Biochemist: The target is an HNH endonuclease from Cyanobacteriota, possibly just one domain of it, and the binder is a 79-residue minibinder.

The target sequence is MTDETRQEIAKILEKELSLRKVIPARRKGQGFQSFSEFKRTIGSAGTGYAWHHIVGQTTSNLQKFGAPAIHHTGNIVKLEHGKNTIHQEITNFYNSIQPDLTGSDRMTVRQWVGTQSFEEQQDFGIRVIKVIGGTV

The starting binder is QSLAAALLAAASGSSSKKPGDYSMDERIIIAYAESQEKPLRRAAKKIMKHPSIRKFGPTDEDEVFDYLMELVVKRAMSQ

Where does it sit?

Structural biologist: On a largely helical site. Binder helix 2 lies against the target's Phe93, Phe124, Arg127 and Val131, while helices 3 and 4 cover the target's N-terminal helix around Ile9 and Ile12. All the structures and outcomes here are computed, and none is measured.

Biochemist: What does Ile53Val/Val64Ala do to the binder?

Structural biologist: It is expected to hurt badly. Ile53 originally rests on the target's Thr5, Glu8 and Ile12, and Val64 on its Ile9. With both shortened, no reliable binding arrangement emerges. Lost hydrophobic packing is a plausible cause, though neither mutation can be singled out.

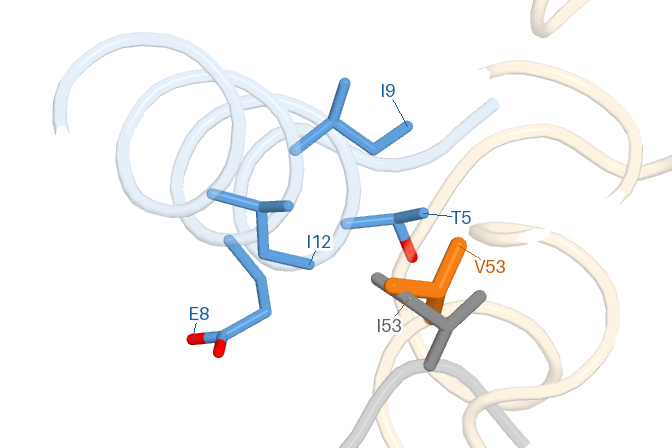
Ile53Val, laid onto the earlier design's pose near Thr5, Glu8, Ile9 and Ile12, with the old side chain gray, the new one orange and target residues blue. Throughout, dashed lines are the polar contacts of just the one model drawn; the discussion ignores those that don't recur across predictions.

Biochemist: And Met24Glu?

Structural biologist: That is predicted to be very harmful. Met24 lies against the target's Phe124 and Arg127, and with glutamate the binder's placement becomes uncertain. A charge probably suits this partly aromatic surface poorly, even with an arginine nearby.

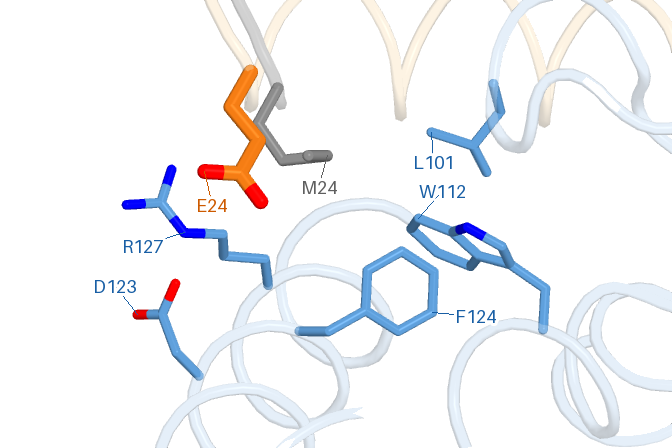
Met24Glu with the target's Trp112, Phe124 and Arg127.

Biochemist: What about Tyr32Phe/Arg75Lys?

Structural biologist: The pair is expected to hurt. Phe32 keeps tyrosine's packing on the target's Phe93, Val131 and Ile132 but cannot hydrogen-bond to its Glu89. Lys75 gives up arginine's contacts with the target's Leu17 and Thr135. This design alone cannot apportion the blame.

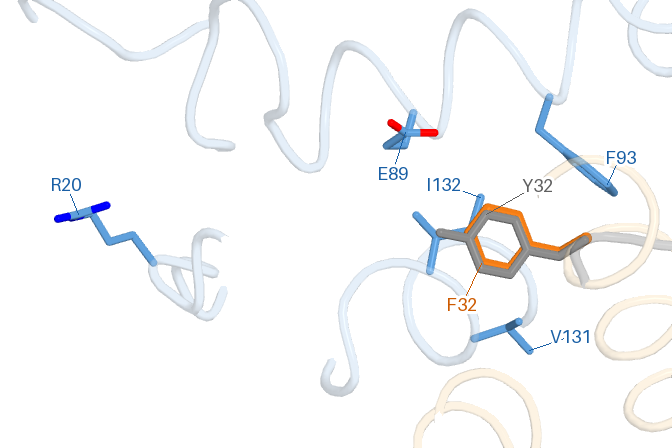
Tyr32Phe with the target's Glu89, Phe93, Val131 and Ile132.

Biochemist: How does Ala31Ser/Ile47Val fare?

Structural biologist: It is predicted to be harmful. Position 31 stays against the target's Phe93 and Gln98 but loses Leu101, while position 47 keeps the target's Ile9 and loses Ile12. One side chain becomes more polar and the other shorter, so either could weaken the nonpolar fit.

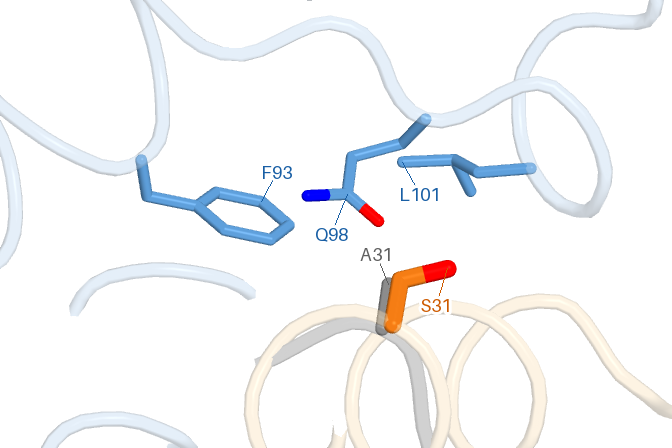
Ala31Ser with the target's Phe93, Gln98 and Leu101.

Biochemist: And Arg75Lys by itself?

Structural biologist: It is predicted to be harmless, with no gain. Lysine only grazes the target's Leu19, so arginine's packing on Leu17 and Thr135 seems dispensable here. That points to Tyr32Phe, or the combination, as the earlier problem.

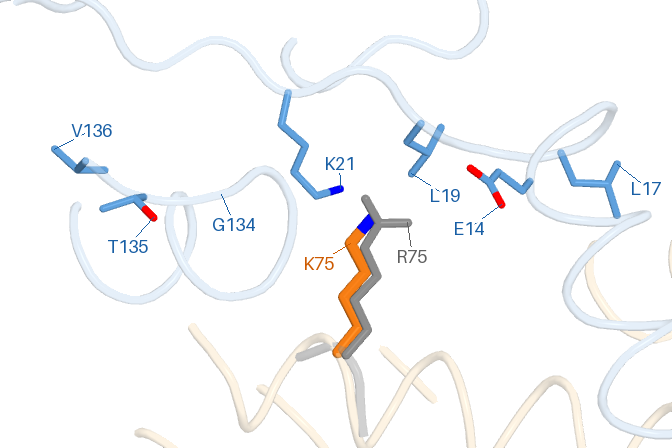
Arg75Lys with the target's Leu17, Leu19 and Thr135.

Biochemist: What happens with Glu63His?

Structural biologist: Little change is expected. Both side chains merely brush the target's Met1, so there seems to be little at stake.

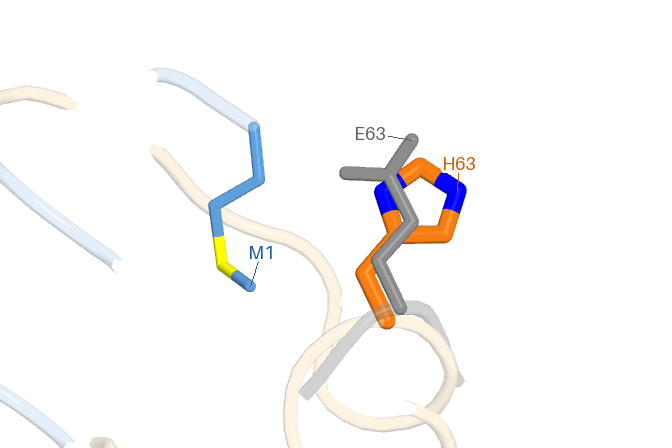
Glu63His with the target's Met1.

Biochemist: And Ile28Leu?

Structural biologist: It is predicted to be neutral. Leucine keeps isoleucine's contacts with the target's Phe124, Arg127, Val128 and Val131, and also reaches Phe93 and Leu101. The wider reach brings no evident benefit, and the starting binder remains the best design so far.

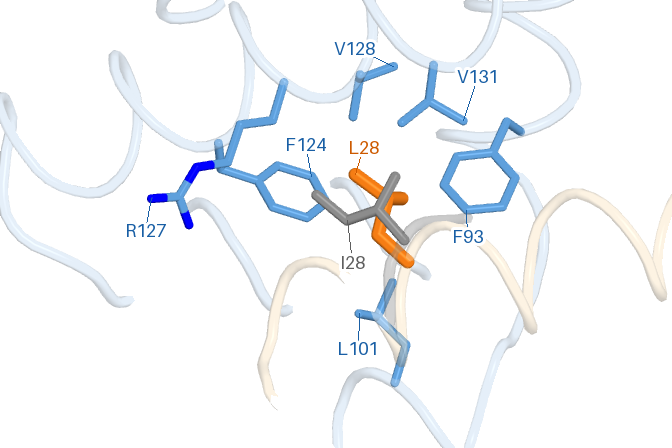
Ile28Leu with the target's Phe93, Leu101, Phe124 and Val131.

Biochemist: What does Ala43Leu do?

Structural biologist: It is expected to help. Alanine, in helix 2, has no consistent contact with the target, whereas leucine reaches its Glu16, probably filling space beside the nonpolar stem of that side chain. The binder's Glu63 also gains a hydrogen bond to the backbone of target Met1. This becomes the best design so far.

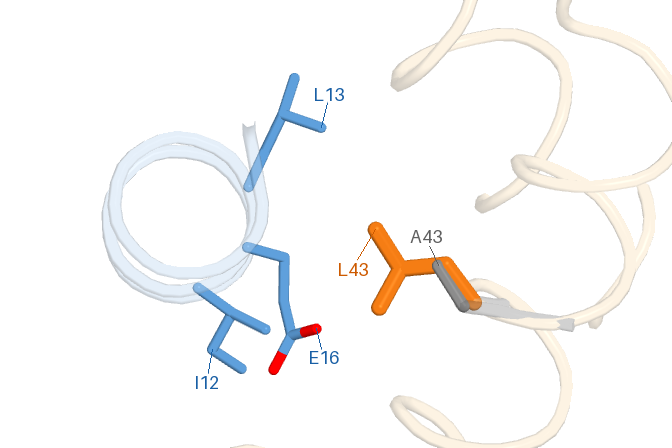
Ala43Leu with the target's Ile12, Leu13 and Glu16.

Biochemist: With Leu43 in place, what about Glu63Asp?

Structural biologist: The mutation is predicted to be harmful. Glutamate packs on the target's Met1 and hydrogen-bonds to its backbone, while the shorter aspartate hardly reaches it. Whether that loss explains the result is uncertain, since chain ends are often mobile. Glu63 stays.

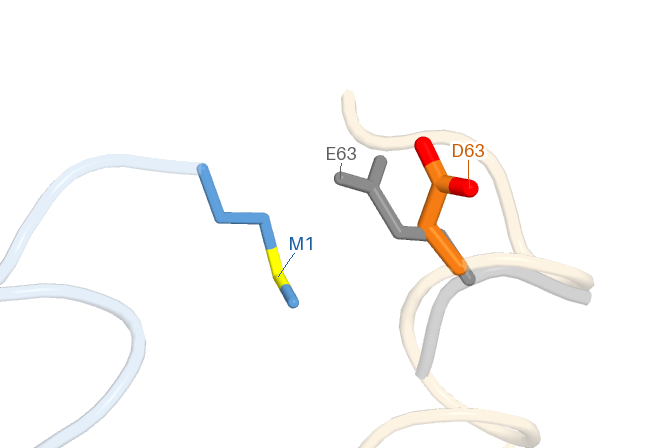
Glu63Asp with the target's Met1.

Biochemist: And Tyr32Val/Thr59Asp?

Structural biologist: Together they are predicted to be helpful. Tyr32 already lacks its bond to target Glu89 in this background. Valine retains the packing on the target's Phe93, Val131 and Ile132 and adds Val128. In the loop, Asp59 loses threonine's faint contact with the target's N-terminal end.

Helix 2 also settles differently: the binder's Ser35 meets target Phe93 and its Gln36 hydrogen-bonds to target Arg20, while its Met24 leaves target Phe124. A compact side chain at 32 may permit this, but neither mutation is tested alone. Both join the best design so far.

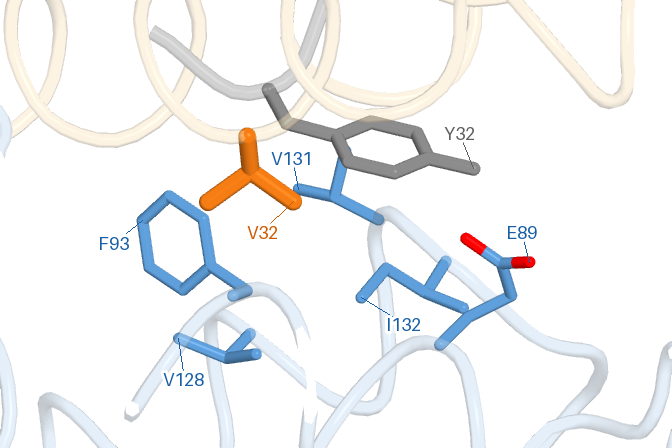
Tyr32Val with the target's Phe93, Val128, Val131 and Ile132.

Biochemist: How about Ser35His/Glu63Trp?

Structural biologist: Those are expected to hurt considerably. His35 adds the target's Asn92 to serine's contact with Phe93, and Trp63 trades the target's Met1 for Arg6 and Ile9. Meanwhile, binder Gln36 loses its bond to target Arg20, and binder Leu43 leaves target Leu13 and Glu16. The added bulk may push the binder out of position.

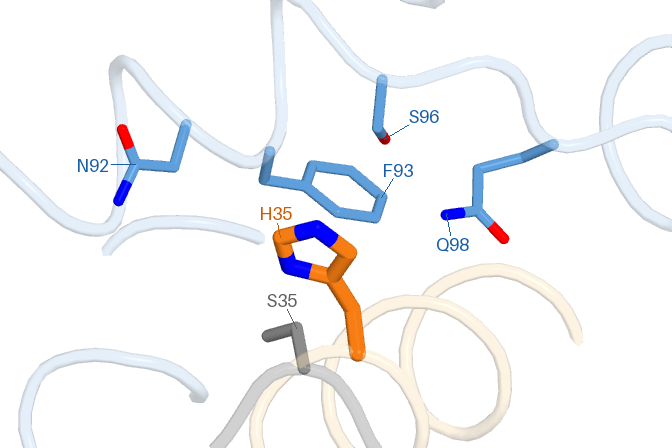
Ser35His with the target's Asn92, Phe93 and Gln98.

Biochemist: And Ser35Pro/Tyr67Trp?

Structural biologist: A strongly harmful effect is predicted. Trp67 preserves tyrosine's packing on the target's Met1, Arg6 and Ile9 and bonds to the Arg6 backbone. Pro35, however, loses target Phe93, and neighboring Gln36 loses its bonds to the target's Arg20 and Glu89, turning to Thr135. Proline may distort helix 2, though tryptophan cannot be cleared.

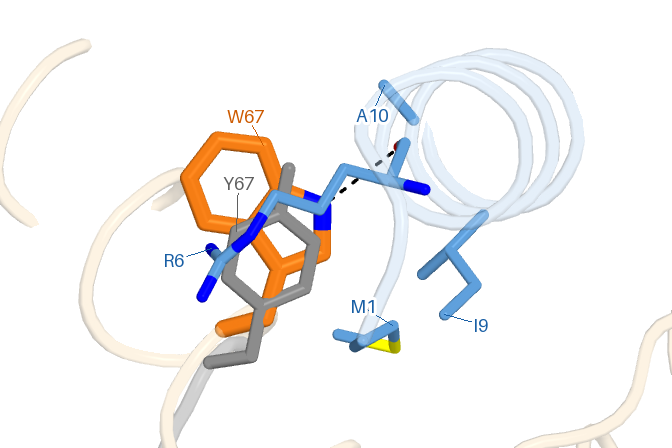
Tyr67Trp with the target's Met1, Arg6, Ile9 and Ala10.

Biochemist: What about Glu26Gln?

Structural biologist: It is predicted to be harmless but no improvement. Neither side chain makes lasting contact with the target, which probably explains why the charge matters so little.

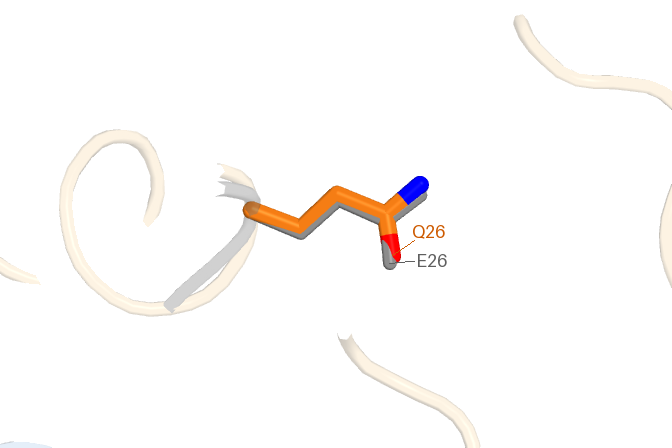
Glu26Gln, with no target residue close enough to be drawn.

Biochemist: And Ile29Gly?

Structural biologist: That is expected to hurt a great deal. Isoleucine leans on the target's Arg127, which glycine scarcely meets, and binder Gln36 again loses the target's Arg20 and Glu89. Glycine removes packing and favors helices poorly, so the damage may spread along helix 2.

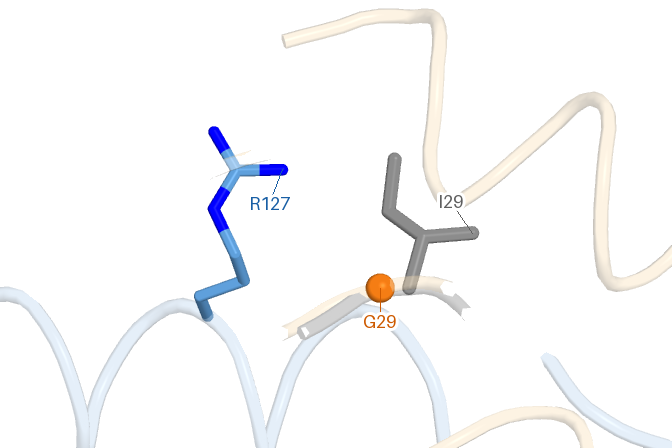
Ile29Gly with the target's Arg127.

Biochemist: What does Leu43Pro do?

Structural biologist: It is predicted to be very harmful. Leucine's packing on the target's Leu13 and Glu16 gives way to a glancing contact with Leu17. The binder's Ile29, Val32 and Gln36 lose contacts too, suggesting that proline, which has no backbone hydrogen to donate, disturbs the helix.

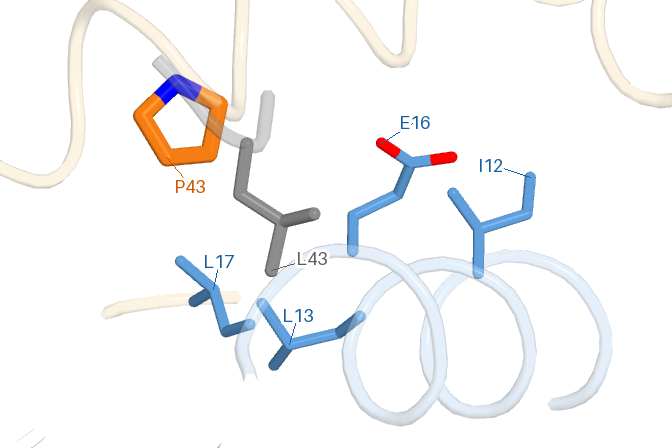
Leu43Pro with the target's Leu13, Glu16 and Leu17.

Biochemist: And Pro39Phe?

Structural biologist: This one is expected to help. Proline sits against the target's Glu89, whereas phenylalanine reaches its Leu17 and Arg20. An aromatic ring suits both a leucine and an arginine's long, flat-tipped side chain, and removing proline may also steady helix 2. Phe39 is carried into the best design so far.

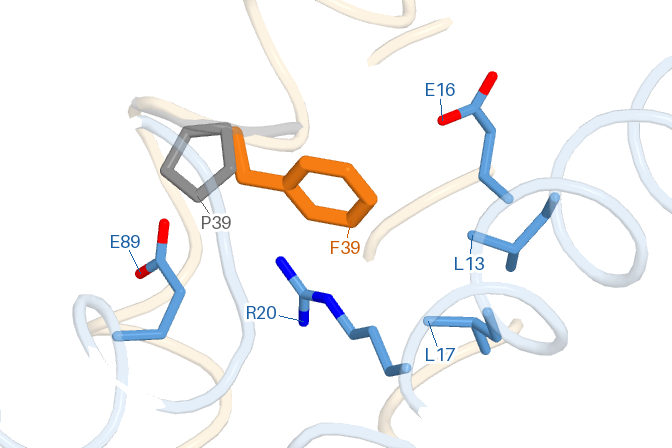
Pro39Phe with the target's Leu17, Arg20 and Glu89.

Biochemist: What does Glu63Asp do in this background?

Structural biologist: Here it is predicted to be harmless, without any benefit. Aspartate again gives up the packing and hydrogen bond at target Met1, and binder Arg75 loses a bond to the backbone of target Gly133. The contacts do not explain why the outcome differs from before. Glu63 is retained.

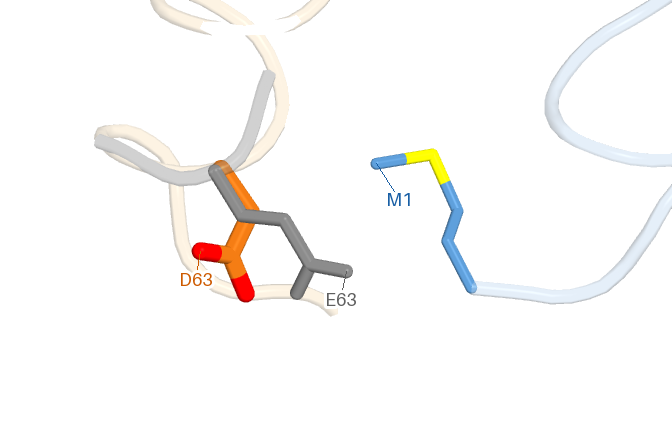
Glu63Asp with the target's Met1.

Biochemist: Which design is best overall?

Structural biologist: The one carrying Tyr32Val/Pro39Phe/Ala43Leu/Thr59Asp. It is predicted to be far better than the start, with a confidently modelled interface.

Its sequence is QSLAAALLAAASGSSSKKPGDYSMDERIIIAVAESQEKFLRRLAKKIMKHPSIRKFGPDDEDEVFDYLMELVVKRAMSQ

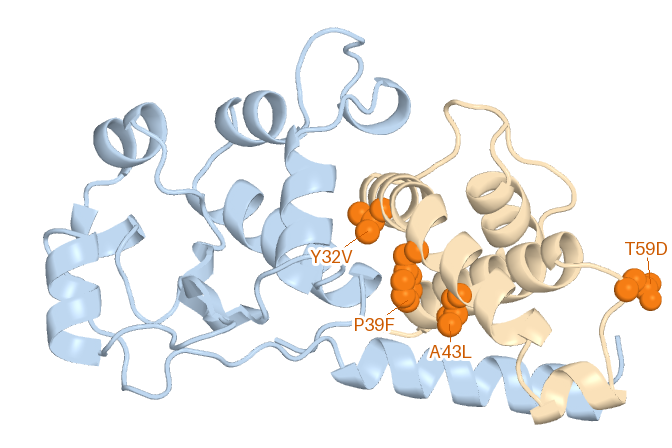
The whole final complex, with the target pale blue, the binder pale orange and the side chains that differ from the start as orange spheres.

Biochemist: So what does this target want from a binder?

Structural biologist: The predictions favor an intact helix 2 with a mostly nonpolar face. That means methionine at 24, isoleucine or leucine at 28 and isoleucine at 29, along the target's Trp112, Phe124 and Arg127. Small residues at 31, 32 and 35 appear to suit target Phe93, though that evidence comes from paired mutations. Larger hydrophobic residues suit 39 and 43, facing the target's Leu13, Glu16, Leu17 and Arg20.

The binder's Ile47, Val64, Tyr67, Leu68 and Leu71 cover the target's N-terminal helix around Ile9, with Ile53 alongside. Polar links complete the modelled interface: binder Asp25 to target Arg127, binder Lys46 to target Glu16, and binder Gln36 to target Arg20 and Glu89. Binder positions 26 and 75 tolerate conservative changes, while 63 depends on context.

The predictions argue against a negative charge at 24, glycine at 29 and proline within the contacting stretch of helix 2. Less certainly, they disfavor trimming the hydrophobic side chains over the target's Ile9 and Ile12, or adding bulk at 35 and 63 together.